# Mutating a minibinder against a CBS-domain protein

The target is a putative signal transduction protein with CBS domains, from Myxococcota. Its site is a largely hydrophobic surface formed mainly by helices, and the binder is a helical miniprotein of 65 residues. All structures and binding effects here are computed, and however plausible, they remain predictions.

Target sequence: MRVQEIMTADPTVLKPEDTLARADEEMMLGDIRHLPVVDRQGLLLGILSHRDVLAAGDGLDLPVSEYMAEDLVTVGPEVAAHEAAYLILRYAIGSVPVVDDDGHLVGIVTQTDFVRAAYGLLGGKVPVDQIELEEREADRV

Starting binder: PSELAENVIVIALGLKVAAKLFSKELKQRFRDLVAELSEEDAENFSETFGQSPQDHIREYVDANQ

At the start, the binder's first helix lies across target residues including Ala85, Phe114 and Leu121, while its second helix meets Tyr119 and Leu122. Each design is made from the running best and compared with it. Mutated residues always belong to the binder.

## Design 1: Leu13Asn/Leu33Ala

Leu13, in the first helix, rests on the target's Ala85, Ile88, Leu89 and Phe114. Leu33, in the second, touches target Tyr119, Leu122 and Gly124. The pair of mutations is predicted to impair binding. No reliable bound structure emerges. A polar amide and a shortened side chain probably both cover hydrophobic surface less well than leucine.

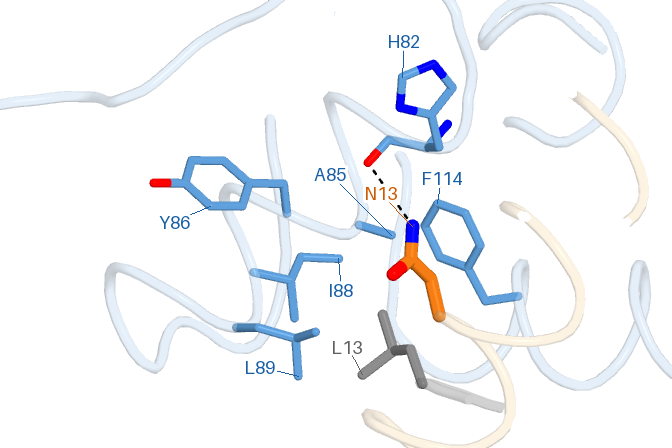
Leu13Asn near target Ala85, Ile88, Leu89 and Phe114, with the old side chain gray, the new one orange and target residues blue. Here and below, any dashes link polar atoms that lie close in one sampled model; the text counts only contacts that most of the models share.

## Design 2: Lys16Phe/Arg29Met

Lys16, in the first helix, only grazes target Leu89, while Arg29, in the second, lies against target Tyr119 and forms a salt bridge with Glu134. Predicted binding is reduced. The binder's placement becomes uncertain. Methionine cannot keep the salt bridge, which may matter, though the phenylalanine could also be responsible.

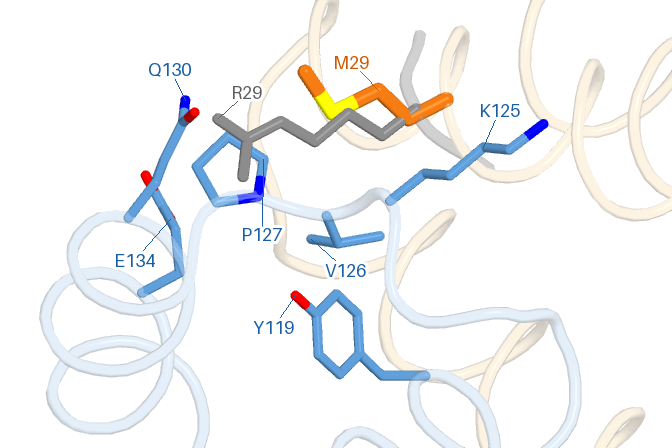
Arg29Met, with target Tyr119, Gln130 and Glu134.

## Design 3: Ile9Thr/Leu26Ala

Ile9, in the first helix, contacts target Ala85 and Tyr86; Leu26, in the second, contacts target Tyr119 and Ile131. Predicted binding is essentially unchanged, and the starting design stays the running best. Thr9 meets target His82 and Ala85, and Ala26 meets Leu133. Binder Arg29 leaves Tyr119, but Phe22 gains target Val115 and Leu133, so repacking may offset the smaller side chains.

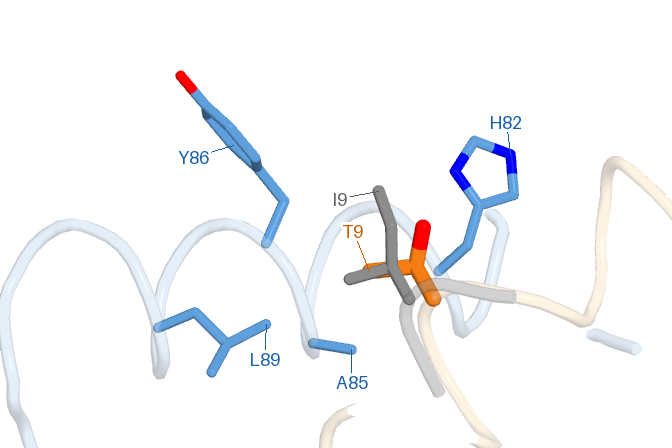
Ile9Thr beside target His82, Ala85 and Tyr86.

## Design 4: Glu3Arg/Arg29Leu

Glu3, early in the first helix, leans on target Leu121, and Arg29 pairs with target Glu134 while touching Tyr119. The result is a predicted loss. There is no dependable pose to inspect. Removing Arg29's charge is again a possible cause, but the charge reversal at position 3 cannot be excluded.

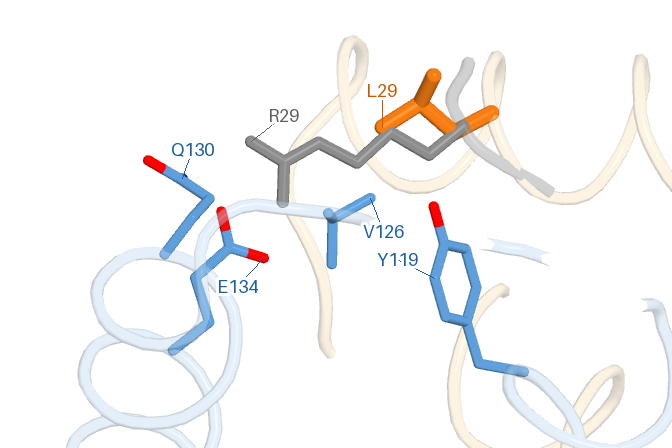
Arg29Leu near target Tyr119 and Glu134.

## Design 5: Leu13Asn/Glu25Leu

Leu13 occupies the target patch around Ile88 and Phe114, and Glu25, in the second helix, sits near the like charge of target Glu134. Predicted affinity decreases. The complex has no well-defined arrangement. Any relief of repulsion is apparently outweighed, and Asn13, shared with design 1, is the likelier culprit.

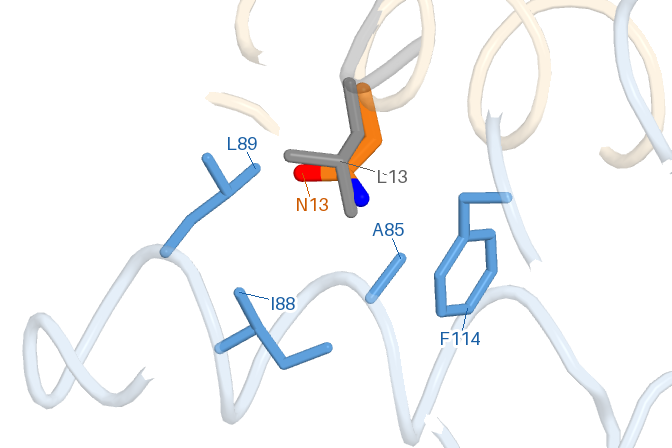
Leu13Asn among target Ala85, Ile88, Leu89 and Phe114.

## Design 6: Leu26Met/Arg58Glu

Leu26 touches target Tyr119 and Ile131, while Arg58, in the fourth helix, has no lasting target contact. Predicted affinity holds about level, so neither mutation is kept. Met26 retains both partners and adds target Val128, binder Phe22 reaches Val115, and Glu58 stays off the target. The extra packing may be too modest to matter.

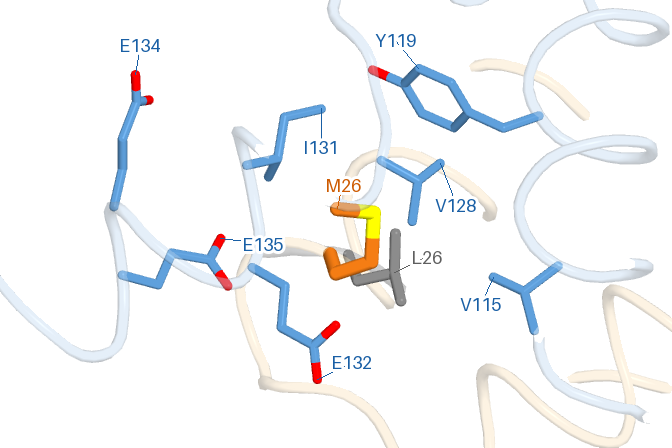
Leu26Met, with target Tyr119, Val128 and Ile131.

## Design 7: Leu26Met/Ala42Arg

The same Leu26, against target Tyr119 and Ile131, is mutated along with Ala42, a third-helix residue with no steady target partner. This combination is predicted to improve binding and becomes the running best.

Met26 now touches target Tyr119, Gln130, Ile131 and Glu134, while Arg42 stays clear. Binder Val17, Ala18 and Leu21 gain target Thr112, Val115 and Ala138, respectively. Flexible methionine may let the surfaces settle together, but design 6 also has Met26, so it cannot take the credit alone.

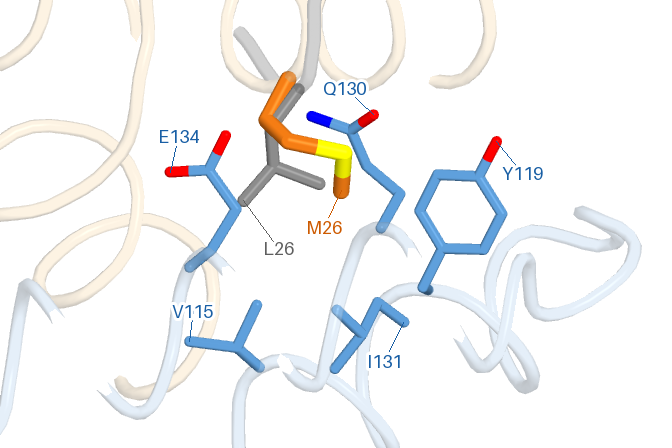
Leu26Met near target Tyr119, Gln130, Ile131 and Glu134.

## Design 8: Arg29Phe/Phe30Leu

In the second helix, Arg29 lies on target Tyr119, and Phe30 nestles among Val115, Ala118, Tyr119 and Leu122. A large predicted loss follows. No convincing pose remains. Leucine may underfill the aromatic ring's space, while phenylalanine at position 29 lacks arginine's flexibility and polar tip.

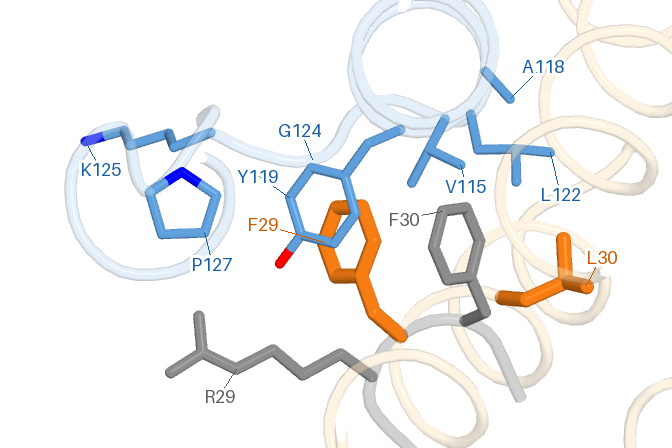
Arg29Phe/Phe30Leu laid onto the earlier design's pose, with target Val115, Ala118, Tyr119 and Leu122.

## Design 9: Lys16Phe/Phe30Trp

Lys16 brushes target Leu89, and Phe30 fills the space between target Val115, Ala118, Tyr119 and Leu122. Predicted binding is sharply reduced. The binder cannot be placed with confidence. Tryptophan may be too bulky here, although Phe16 also appears in design 2 and could contribute.

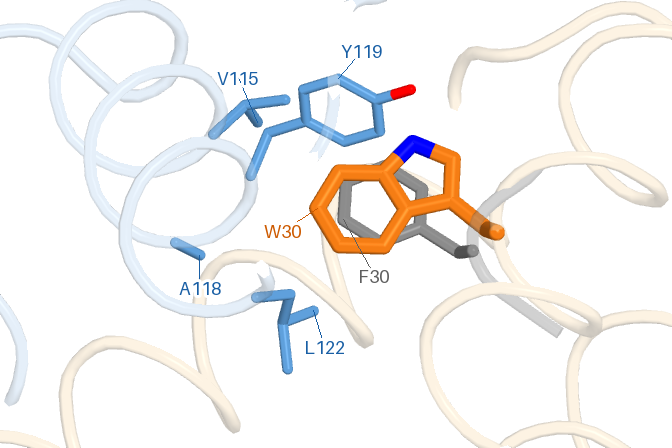
Phe30Trp beside target Val115, Ala118, Tyr119 and Leu122.

## Design 10: Glu39Pro/Phe49Met

Glu39 and Phe49 belong to the third helix, and neither contacts the target consistently. Predicted affinity increases, and both mutations join the running best. The new residues make no steady contact either, so the interface does not explain the gain. An effect on the binder's own fold is possible, since proline restricts the backbone and often suits the start of a helix.

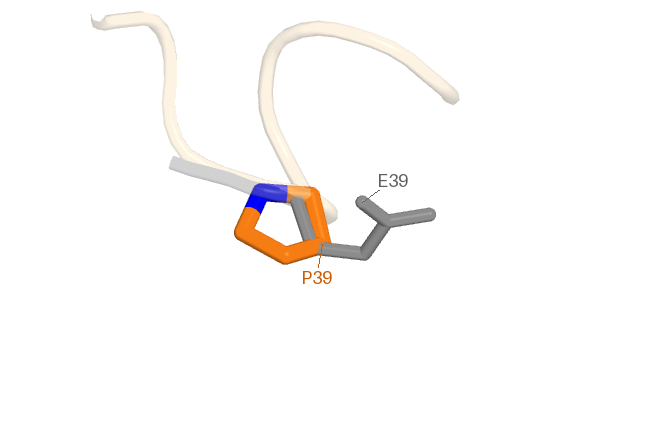
Glu39Pro, with no target residue close enough to be drawn.

## Design 11: Leu4Ser/Ala18Leu

Leu4, in the first helix, lightly touches target Leu121 and Leu122; Ala18, in the following loop, sits against target Val115. These mutations are predicted to impair binding.

Ser4 loses contact, and the larger Leu18 only skims Val115. Binder Glu6 and Ile9 gain target His82, and Val10 gains Ala117, but Glu3 leaves Leu121 and Ile9 leaves Ala85. Extra bulk at position 18, or lost hydrophobicity at position 4, may unseat the helix.

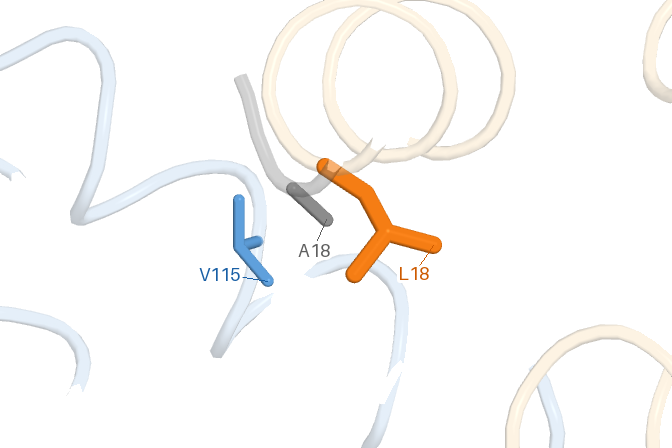
Ala18Leu next to target Val115.

## Design 12: Glu3Ala/Ile9Asp

Glu3 rests on target Leu121, and Ile9 on target Ala85 and Tyr86. Predicted binding is reduced. Ala3 hardly reaches Leu121, Asp9 touches only His82, and binder Ser23 loses a backbone hydrogen bond to target Glu134. Neutral threonine is tolerated at position 9 in design 3, so a charge beside this nonpolar surface may be the greater problem.

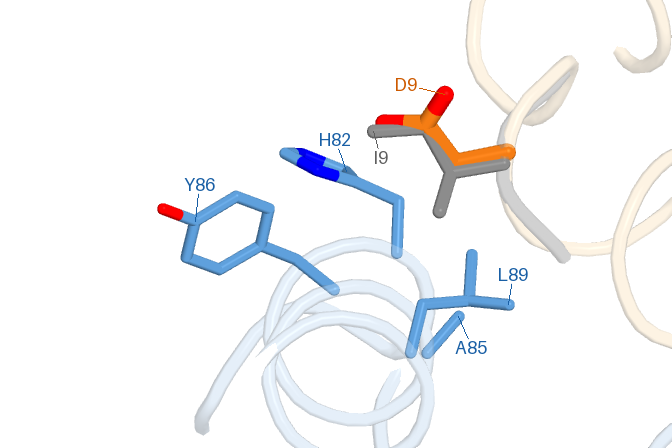
Ile9Asp near target His82, Ala85 and Tyr86.

## Design 13: Glu6Lys/Lys20Pro

Glu6, in the first helix, is in marginal contact with target His82, while Lys20, in the loop after it, has no steady partner. The outcome is a large predicted gain, and this becomes the running best.

The pose shifts. Lys6 settles against His82, and Pro20 stays off the target. Binder Ile9 gains target His82, Ile11 gains Ala118 and Lys16 engages Leu89, while Glu3 leaves Leu121, Ile9 leaves Ala85 and Val17 leaves Thr112. Lysine's long chain may suit the histidine ring, or proline may stiffen the loop into a favorable shape.

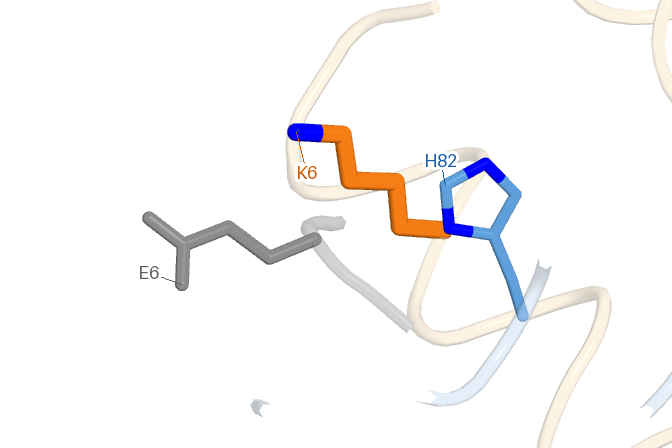
Glu6Lys beside target His82.

## Design 14: Met26Gln/Arg42Ala

In the shifted pose, Met26 contacts target Tyr119 and Leu122, and Arg42 remains away from the target. Predicted binding is about the same, so the running best stands. Gln26 keeps both contacts and hydrogen-bonds to the backbone of target Gly123. Position 26 seems to accept a polar side chain of similar length, and Arg42 appears dispensable in this setting.

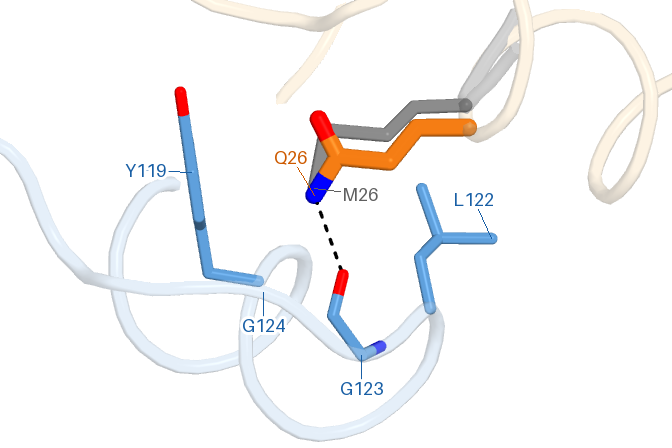
Met26Gln, with target Tyr119, Leu122 and Gly123.

## Design 15: Val17Glu/Phe30Asn

Val17, ending the first helix, touches target Gln111 and Val115, while Phe30 now only grazes Leu122. Predicted affinity decreases. Glu17 keeps Gln111 but loses Val115, and Asn30 remains marginal. A carboxylate is probably a poor partner for valine, and Phe30 may also support the binder's own core.

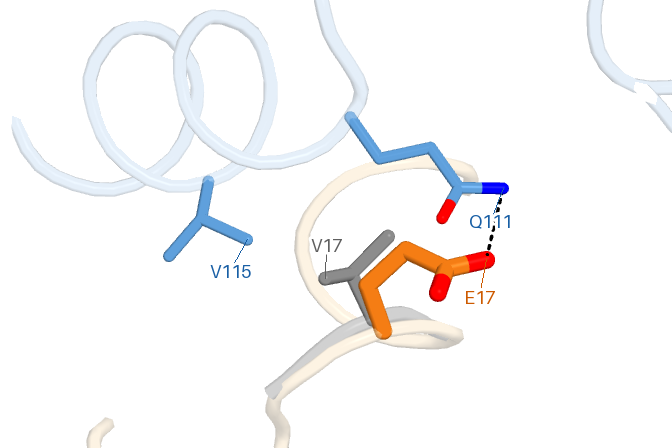
Val17Glu against target Gln111 and Val115.

## Design 16: Leu13Arg/Phe22Leu

Leu13 covers target Ala85, Ile88, Leu89 and Phe114, and the loop residue Phe22 spans target Val115, Ala118, Tyr119 and Leu122. The pair gives a predicted loss. Arg13 gives up Ile88, and Leu22 gives up Val115 and Ala118, although binder Met26 gains Gly124. Adding charge to one hydrophobic patch and shrinking the cover on another could each be costly.

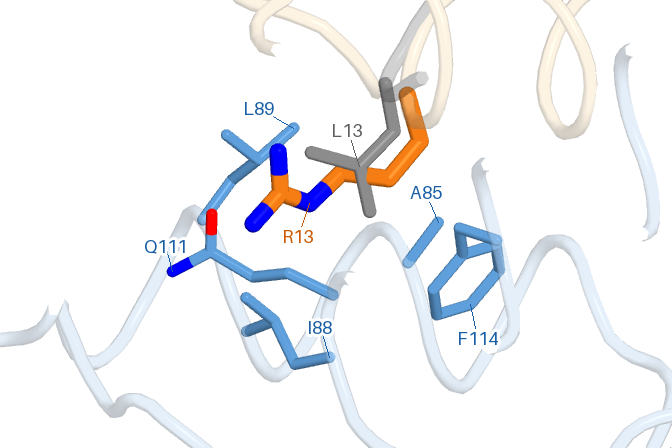
Leu13Arg among target Ala85, Ile88, Leu89 and Phe114.

## Design 17: Lys6Glu/Met49Phe

Lys6 lies on target His82, and Met49 now reaches target Leu89. Restoring both starting residues leaves predicted binding essentially unchanged, and the running best is retained. Glu6 and Phe49 keep the same partners, and binder Met26 gains target Gly124. This suggests that the predicted gains in designs 10 and 13 owe more to Pro39 and Pro20, though neither proline is tested alone.

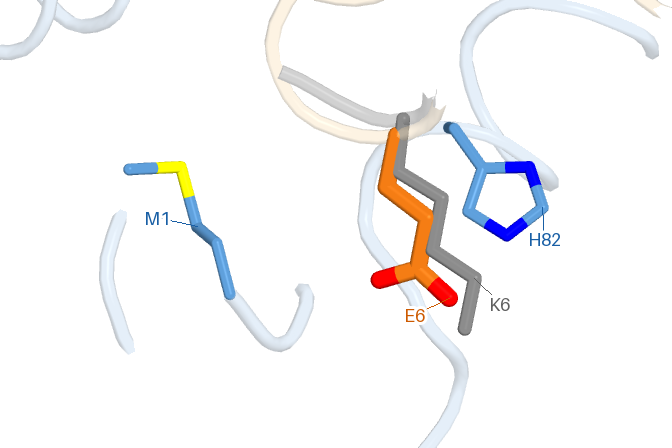
Lys6Glu near target Met1 and His82.

## Design 18: Phe30Gln/Thr48Met

Phe30 makes slight contact with target Leu122, and Thr48, in the third helix, rests on target Tyr86. The mutations are predicted to impair binding. Gln30 and Met48 keep much the same contacts, which leaves the loss unexplained at the interface. As in design 15, a polar residue at position 30 may weaken the binder's internal packing.

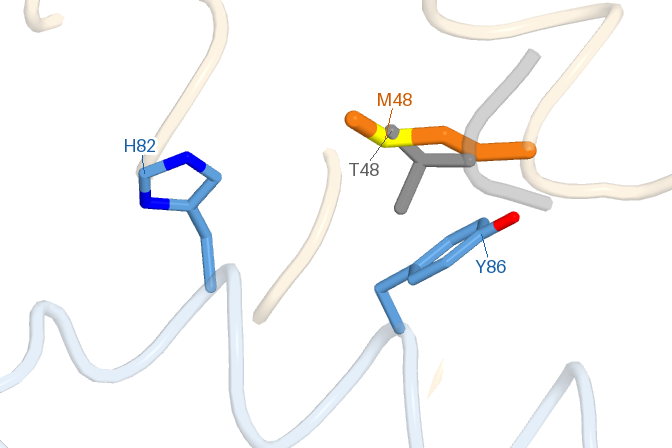
Thr48Met beside target His82 and Tyr86.

## The overall best

Design 13 is the best overall, carrying Glu6Lys/Lys20Pro/Leu26Met/Glu39Pro/Ala42Arg/Phe49Met. Its predicted binding is far better than the starting design's, and its interface is modelled with confidence.

Final binder: PSELAKNVIVIALGLKVAAPLFSKEMKQRFRDLVAELSPEDRENFSETMGQSPQDHIREYVDANQ

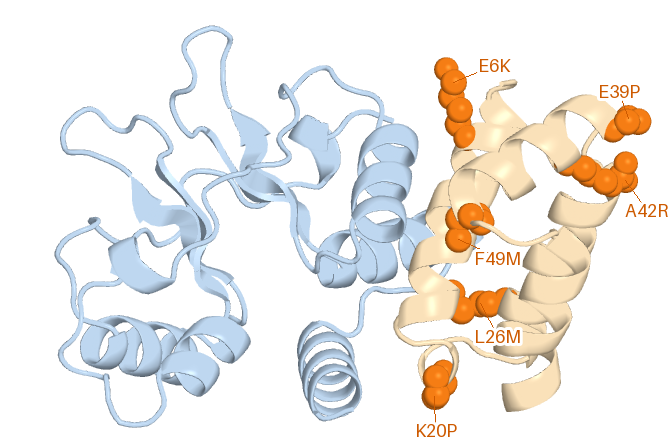
The final complex, with the target pale blue, the binder pale orange and side chains that differ from the start as orange spheres.

## What this target wants from a binder

The predictions favor a hydrophobic first-helix face. Binder Val10 sits on target Ala81, His82, Phe114 and Leu121; Ile11 on Ala118, Leu121 and Leu122; Leu13 on Ala85, Ile88, Leu89 and Phe114; and Val17 on Gln111 and Val115. Val10 and Ile11 are never mutated, so their case rests on contacts alone.

In the following loop, the predictions favor small Ala18 against target Val115 and aromatic Phe22 across Val115, Ala118, Tyr119 and Leu122, with binder Leu21 making a backbone hydrogen bond to Tyr119. They also favor keeping Arg29, which finally hydrogen-bonds to the backbone of target Leu122, and Phe30, despite its slight final contact. Prolines at binder positions 20 and 39 accompany predicted gains, while positions 6, 26, 42 and 49 appear tolerant.

The changes to avoid are polar or charged residues at binder positions 13 and 17, an acid at 9, more bulk at 18, less at 22, hydrophobic replacements at 29 and substitutions at 30. Each accompanies a predicted loss, though always alongside a second mutation.